Interviewer: The target is a DUF551 domain-containing protein, or possibly one domain of it: MNMKQTAQEKAKELCEVWGMEDNHGYSVKDTFQVGFVQGANWQAEQSPWIKAKDRLPFVDEDDISEQSEPVLVIASAKGHYEPEILVYNKHYHVWDTADADDYCCDVSDNDLWMYIPKFN

The starting design is an 84-residue minibinder: STIREEFLELHASIKEADEEAMAKNDPKDLKEFIILVEGAIDFTEDTLKIESVSSDPSLRKLLEKIVIIFKKARRRARRVLAAN

Predicted complex (target, then binder):
Amino acid sequence: MNMKQTAQEKAKELCEVWGMEDNHGYSVKDTFQVGFVQGANWQAEQSPWIKAKDRLPFVDEDDISEQSEPVLVIASAKGHYEPEILVYNKHYHVWDTADADDYCCDVSDNDLWMYIPKFN
Amino acid sequence: STIREEFLELHASIKEADEEAMAKNDPKDLKEFIILVEGAIDFTEDTLKIESVSSDPSLRKLLEKIVIIFKKARRRARRVLAAN
């Protein structure tokens, strides 16, 4: 299934279809509130999972470990039933544990990952 | 001169040896690297036992990170050696 449209493309489409007429019954405040809500709803419907081929987790250039913070990973080689908490190791180009457990696997283009939401 | 500088140099030296052993992918070189990195792990862990080191949060965190880096290098070398 192809994701064809970004938020910017959707917003542009809506603006073009009905023009940007300044109607007296529709304040700037009302228009902003509607756009904000529609944008938030659109974003909530998007998958948070990122394909490794599109983007990899951030690795701080100054970090001697050459690895990311922990992320959630679904590795294509292991199926997709359970996400795992792993780090991206830039030096070896692998998903790895944060310590040196007996696990790692090569990064594949179709692997999925996402940043871990914070509990505060 | 300092413990911090010594361990940053050790890390750089092990990283270079790791890269050479991986590139050559020869059982003899891999076994020699494993022995080298095992010694580096032991040395770093022993240094962490020294109170003046373990009580310095910045230095302790650096050496703990270095131990993990060395253990991952050993794990990778063992895997590559086993695949030969």

Where do they meet?

Designer: Binder helix 1 faces target Ile64, Glu66, His91 and Tyr92. Helix 4 runs from the target's loop at Asp63 to an acidic stretch between Asp96 and Asp106. Every structure and outcome here is computed, with no experimental measurement behind it.

Interviewer: Take p.Arg78Lys, at a helix 4 residue with no steady target contact.

Designer: Computed binding is essentially unchanged. Lysine also makes no lasting contact, and the parent sequence, meaning the best design so far, stays.

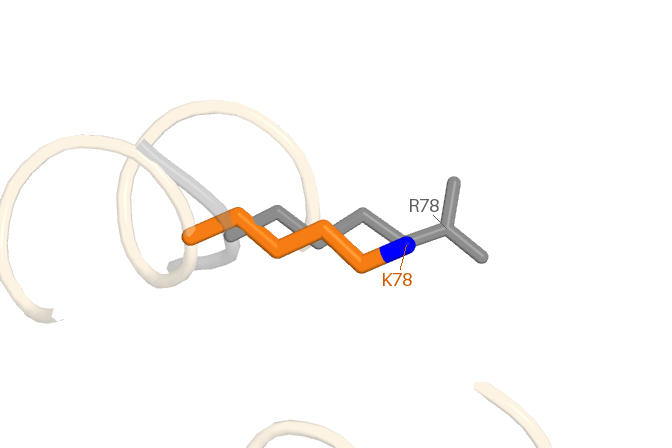
The p.Arg78Lys mutation, with the old side chain gray and the new one orange; target residues, blue in these close-ups, are too distant to appear. Each close-up shows one of several predicted models, with close polar atoms joined by dashes; the discussion ignores those that don't recur across predictions.

Interviewer: In helix 1, Lys15 forms a salt bridge with target Glu66 and leans on His91. What about p.Lys15His?

Designer: Predicted affinity is higher, so this becomes the parent sequence. Histidine hydrogen-bonds to Glu66 and still touches His91, which gains a hydrogen bond from binder Asp18. A compact polar ring may fit between those target residues better than a flexible chain.

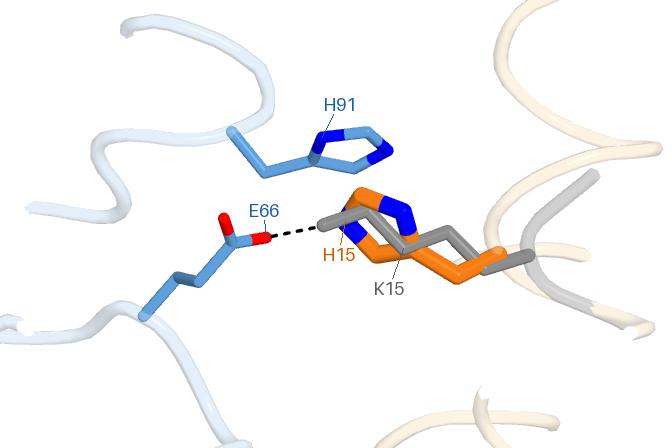
The p.Lys15His mutation beside target Glu66 and His91.

Interviewer: Binder Ile69 rests against target Ile64 and Ser65. How does p.Ile69Leu fare?

Designer: The predicted effect is negative. Leucine touches the same residues, so the contacts don't explain it, though the position of the branch may matter.

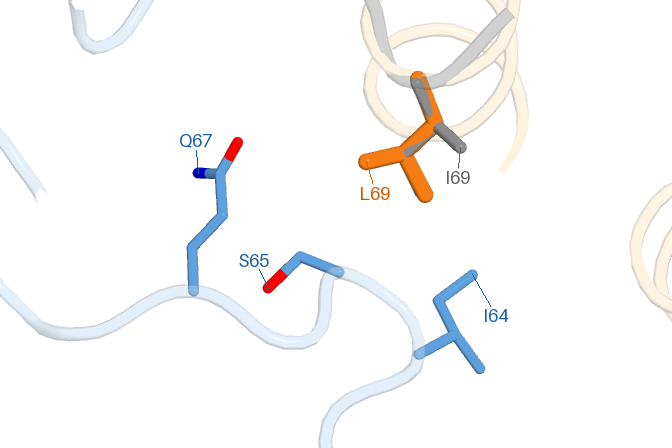
The p.Ile69Leu mutation near target Ile64, Ser65 and Gln67.

Interviewer: Binder Arg75 pairs with target Asp96, hydrogen-bonds to the backbone of Asp101 and Tyr103, and touches Cys104. And p.Arg75Tyr?

Designer: Predicted affinity holds about level, and arginine stays. Tyrosine lies against target Asp102, Tyr103 and Cys104, where its broad ring may compensate for the lost polar bonds.

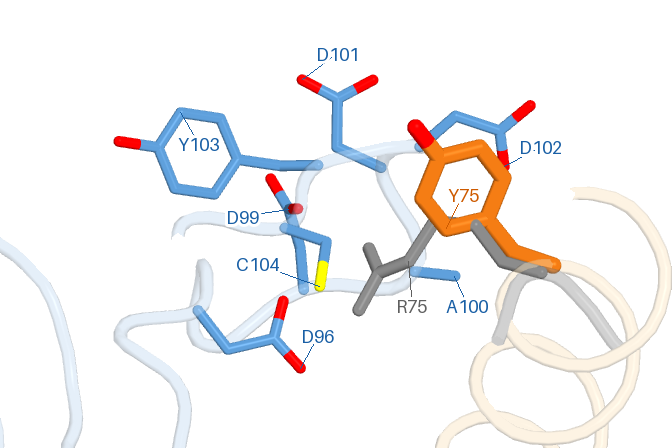
The p.Arg75Tyr mutation with target Asp96, Asp102, Tyr103 and Cys104.

Interviewer: What does p.His15Gln do, given the histidine's contacts with target Glu66 and His91?

Designer: Computed binding goes down. Glutamine only grazes both, and binder Asp18 loses its bond to His91. Polarity alone seems insufficient here.

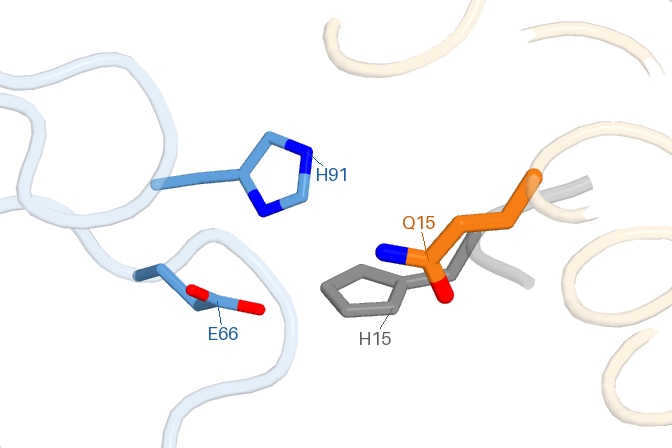
The p.His15Gln mutation beside target Glu66 and His91.

Interviewer: Consider p.His15Arg + p.Lys72Ile + p.Arg76Asn. Besides His15's contacts, this involves Lys72, which bonds to target Asp96, Gln67 and the Thr97 backbone, and Arg76, which touches Tyr92 and pairs with Asp106.

Designer: Predicted affinity is far lower. Arg15 bonds to Glu66 and His91, but Ile72 merely touches Tyr92 and Ala100, and Asn76 keeps only Tyr92. Losing lysine's polar network is a plausible cause, though the mutations can't be separated.

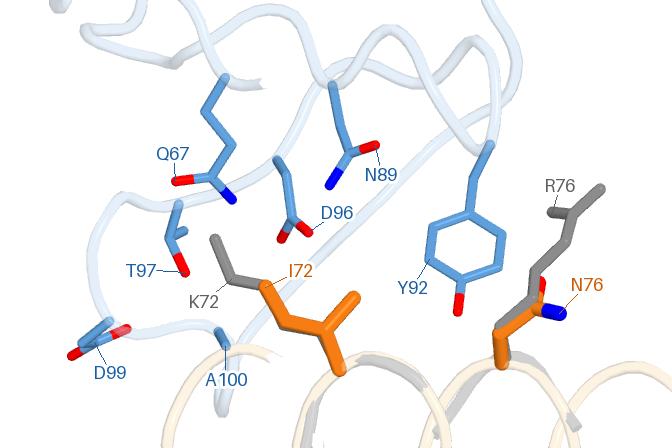
The p.Lys72Ile and p.Arg76Asn mutations near target Gln67, Tyr92 and Asp96.

Interviewer: And p.Ser1Pro + p.His15Lys + p.Arg60Lys? Of these, only His15 has steady target partners, Glu66 and His91.

Designer: The predicted effect is negative. Lys15 regains its salt bridge, binder His11 loses target Ile64, and the other new residues stay out of contact. That agrees with the earlier preference for histidine, without isolating it.

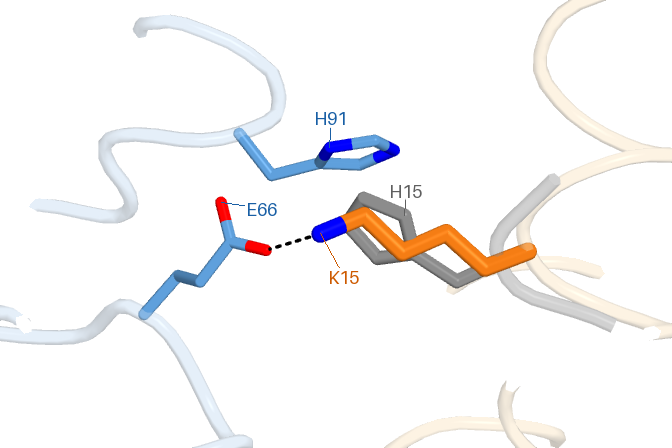
The p.His15Lys mutation with target Glu66 and His91.

Interviewer: Binder Ile68 touches target Asp99. What comes of p.Ile68Thr?

Designer: There is no appreciable change in computed binding, so isoleucine stays. Threonine keeps the contact, suggesting that this spot needn't be strongly hydrophobic.

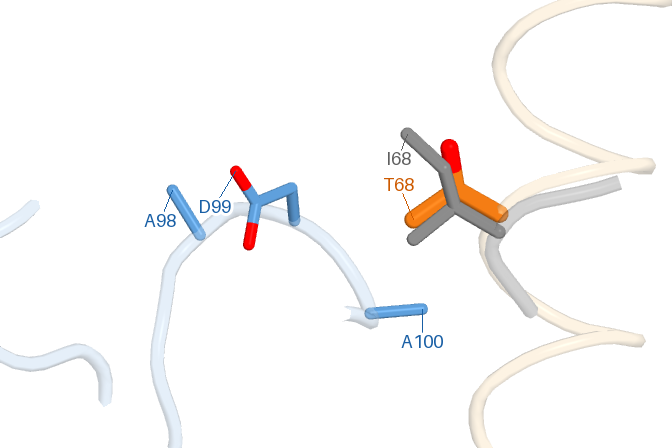
The p.Ile68Thr mutation beside target Ala98, Asp99 and Ala100.

Interviewer: Now p.Lys65Val + p.Arg75Thr + p.Arg79Ile. Lys65 pairs with target Asp63 and touches Ile64 and Ser65, Arg75 holds Asp96 and nearby backbone, and Arg79 brushes Cys104.

Designer: Computed binding goes down. Val65 retains only Ile64, Thr75 hardly reaches the target, and Ile79 meets Tyr103. The lost salt bridges probably outweigh that new contact.

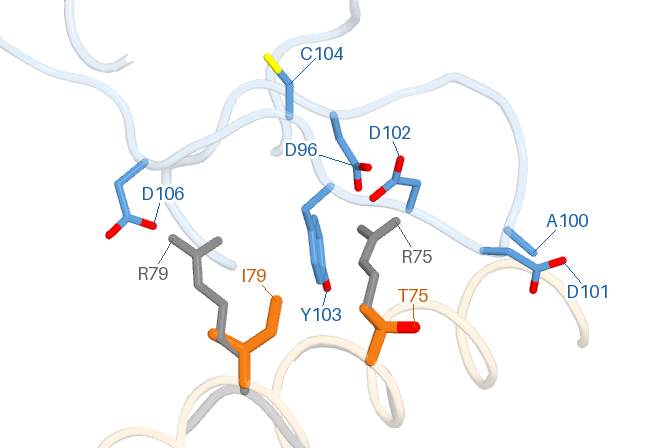
The p.Arg75Thr and p.Arg79Ile mutations near target Asp96, Tyr103 and Cys104.

Interviewer: Lys72 and Arg76 pair with target Asp96 and Asp106, respectively. What happens with p.Lys72Asp + p.Arg76Leu?

Designer: The predicted effect is strongly negative, and no reliable bound arrangement emerges. New contacts can't be read, but an aspartate facing this acidic surface would probably be repelled.

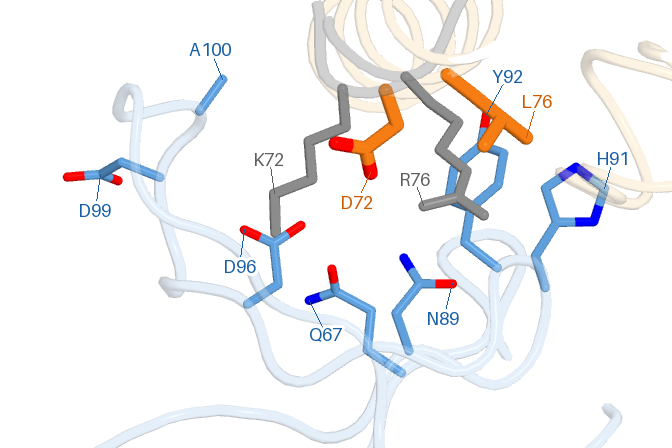
The p.Lys72Asp + p.Arg76Leu variant laid onto the parent's pose, near target Tyr92, Asp96 and Asp99.

Interviewer: How about p.Arg75Val alone, replacing the arginine that bonds to target Asp96 and the loop backbone?

Designer: Predicted affinity is lower. Valine touches Asp101 and Tyr103 without those bonds. Unlike tyrosine, it may be too small to make up for them.

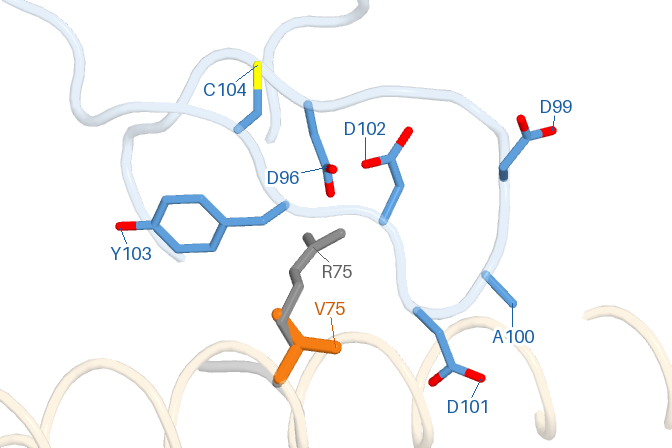
The p.Arg75Val mutation with target Asp96, Asp101 and Tyr103.

Interviewer: Then p.Arg75Phe + p.Arg76Met? These arginines pair with target Asp96 and Asp106, and also touch Cys104 and Tyr92, respectively.

Designer: Computed binding goes up, and the parent sequence takes both mutations. Phe75 covers Asp102, Tyr103 and Cys104, while Met76 nestles against Tyr92 and Cys104. Burying that less polar patch may repay the lost salt bridges, but neither mutation can be credited alone.

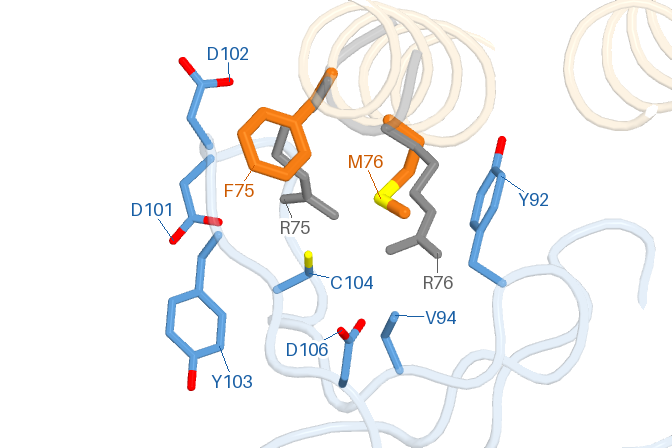
The p.Arg75Phe + p.Arg76Met mutations among target Tyr92, Asp102, Tyr103 and Cys104.

Interviewer: Binder Lys65, Ile66 and Ile69 surround target Ile64, with Lys65 also pairing with Asp63. What about p.Lys65Asp + p.Ile66Leu + p.Ile69Val?

Designer: Predicted affinity is much lower. Leu66 keeps Ile64, but Asp65 scarcely reaches it and Val69 touches only Ser65. Looser packing and like charges near Asp63 may both contribute.

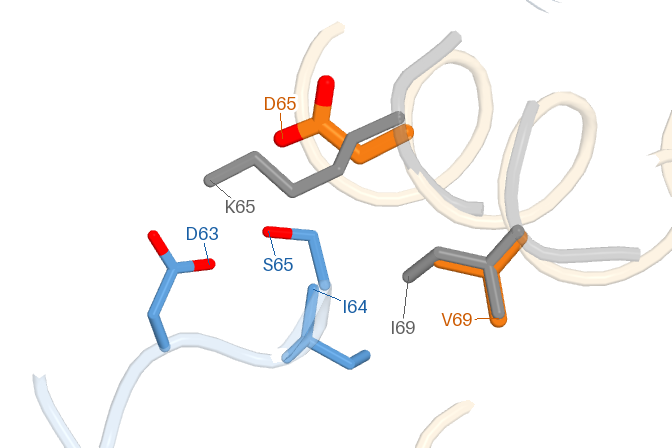
The p.Lys65Asp and p.Ile69Val mutations beside target Asp63, Ile64 and Ser65.

Interviewer: Take p.Glu19Lys + p.Lys72Ile. Glu19 touches target His91, while Lys72 bonds to Asp96 and the backbone of Thr97 and Asp99.

Designer: Computed binding goes down sharply, leaving no trustworthy pose. Every variant replacing Lys72 has fared very badly in the predictions, which points to its charged tip, although each also carries other mutations.

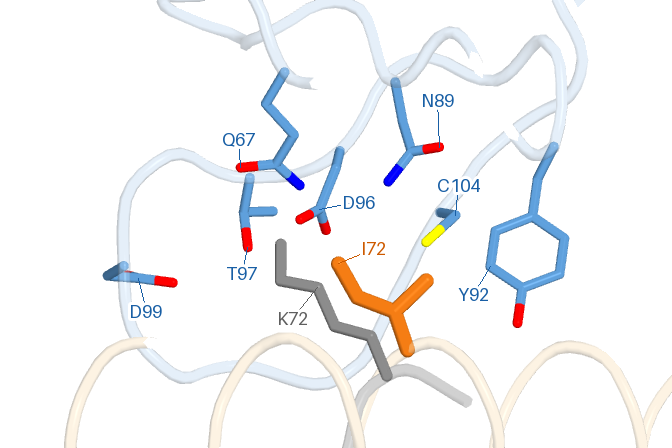
The p.Lys72Ile mutation near target Asp96, Thr97 and Asp99.

Interviewer: Binder Lys71 rests on target Ala100. And p.Lys71Arg?

Designer: The predicted effect is about neutral, so it isn't kept. Arginine shifts to Asp101, which also pairs with binder Arg74, but binder His11 loses a bond to the Ile64 backbone. These changes may cancel.

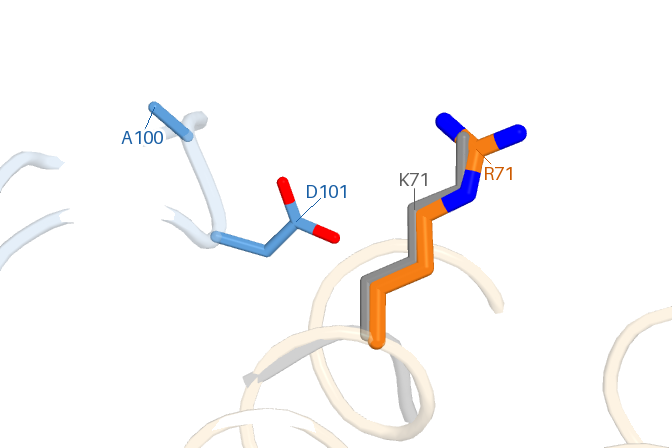
The p.Lys71Arg mutation with target Ala100 and Asp101.

Interviewer: What of p.Asp26Glu + p.Lys71Arg + p.Phe75Arg? Asp26 sits in a loop without steady target contact, Lys71 touches Ala100, and Phe75 covers Asp102 through Cys104.

Designer: The predicted effect is positive, making this the parent sequence. Glu26 stays out of contact, Arg71 meets Asp101, and Arg75 again bonds to Asp96 and the Tyr103 backbone. Binder Lys72 regains Gln67. Since Arg71 alone changes little, restoring Arg75 beside Met76 may help, though that is not isolated.

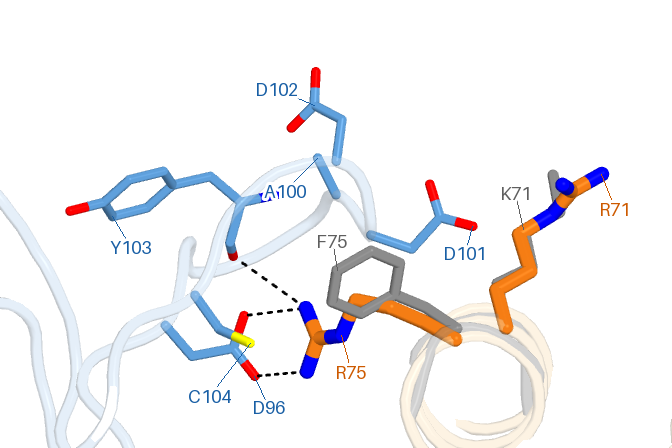
The p.Lys71Arg and p.Phe75Arg mutations near target Asp96, Asp101 and Tyr103.

Interviewer: Ile68 touches target Asp99 in this parent. How does p.Ile68Trp fare?

Designer: Predicted affinity is far lower, and the complex has no dependable pose. As threonine is tolerated, tryptophan's bulk probably crowds the target loop.

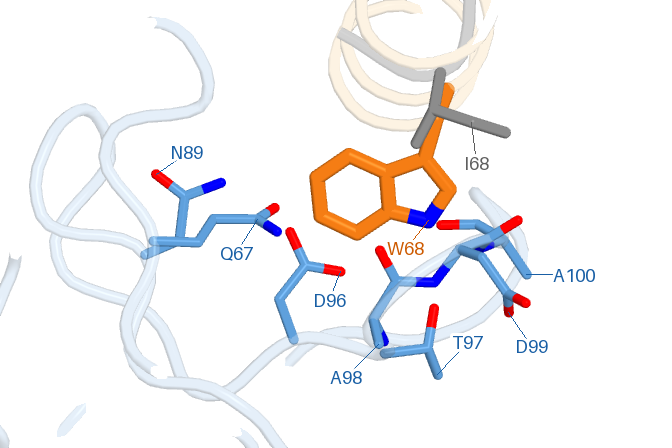
The p.Ile68Trp variant laid onto the parent's pose, near target Ala98, Asp99 and Ala100.

Interviewer: And p.Arg71Leu + p.Arg75Val? Both arginines touch target Asp101, and Arg75 bonds to Asp96 and the Tyr103 backbone.

Designer: Computed binding goes down a long way. Leu71 only skims Ala100, Val75 touches just Asp102, and binder Lys72 loses Gln67. These shorter, uncharged side chains seem poorly matched to the acidic loop.

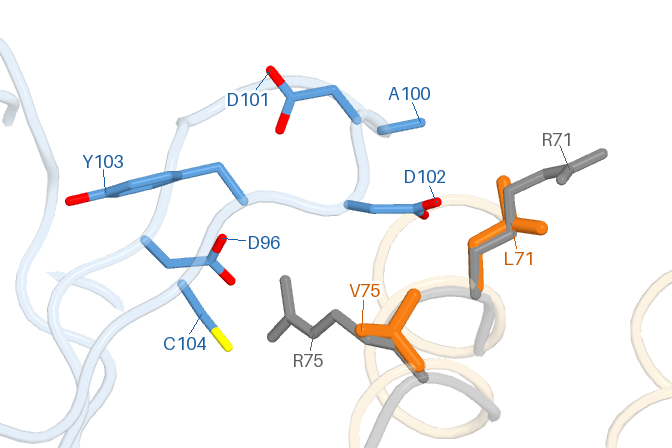
The p.Arg71Leu + p.Arg75Val mutations near target Asp96, Ala100, Asp101 and Asp102.

Interviewer: Consider p.His15Lys + p.Arg75Lys. His15 contacts target Glu66 and His91, while Arg75 contacts Asp96, Asp101, Tyr103 and Cys104.

Designer: The predicted effect is large and negative. Both lysines form salt bridges, and Lys75 keeps backbone bonds, so their contacts explain little. Binder Ile68, Arg71 and Lys72 do lose contacts with the acidic loop, hinting that shape matters alongside charge.

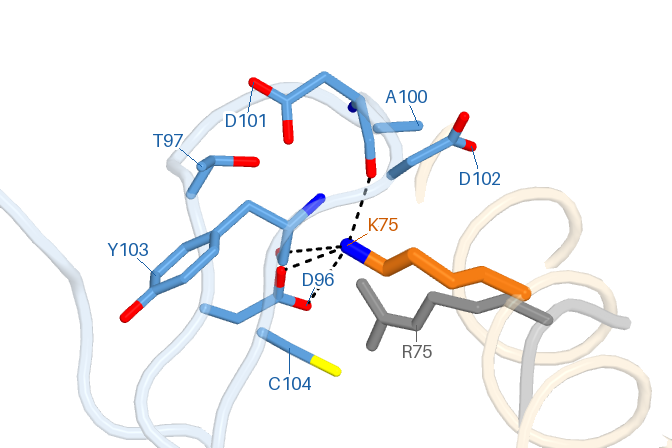
The p.Arg75Lys mutation with target Asp96, Asp101, Asp102 and Tyr103.

Interviewer: Which design comes out best overall?

Designer: The one carrying p.Lys15His + p.Asp26Glu + p.Lys71Arg + p.Arg76Met, with Arg75 restored. Its modelled interface is confident, and its predicted affinity is far higher than at the start: STIREEFLELHASIHEADEEAMAKNEPKDLKEFIILVEGAIDFTEDTLKIESVSSDPSLRKLLEKIVIIFRKARRMARRVLAAN

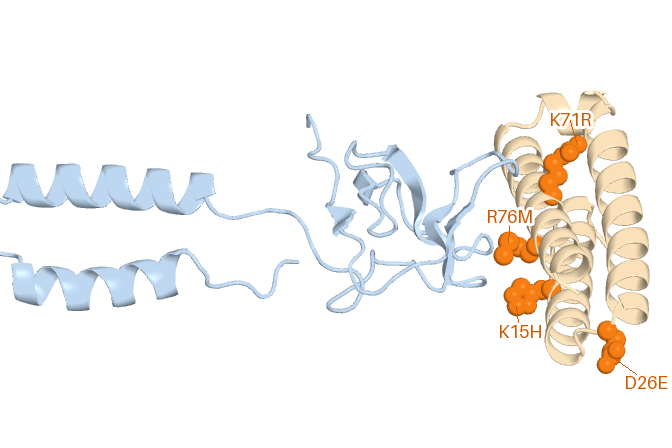
The final complex, with the target pale blue, the binder pale orange and side chains differing from the start as orange spheres.

Interviewer: What does this target want from a binder?

Designer: The predictions favor positive side chains that reach its acidic surface. Binder Lys72 and Arg75 converge on target Asp96 and nearby backbone, Lys65 pairs with Asp63, and Arg74 and Arg79 pair with Asp101 and Asp106. Position 75 also accepts a large aromatic ring, while 71 takes lysine or arginine.

Around that charged center, they favor histidine at binder position 15, between target Glu66 and His91, and isoleucine at 69, joining Ile66 against target Ile64. Binder Met76 appears to suit target Tyr92 and Cys104, although it is never changed alone.

They argue against bulk at 68 and small side chains at 75. With less certainty, because those mutations come in combinations, they also argue against replacing Lys72 or putting an acid at 65.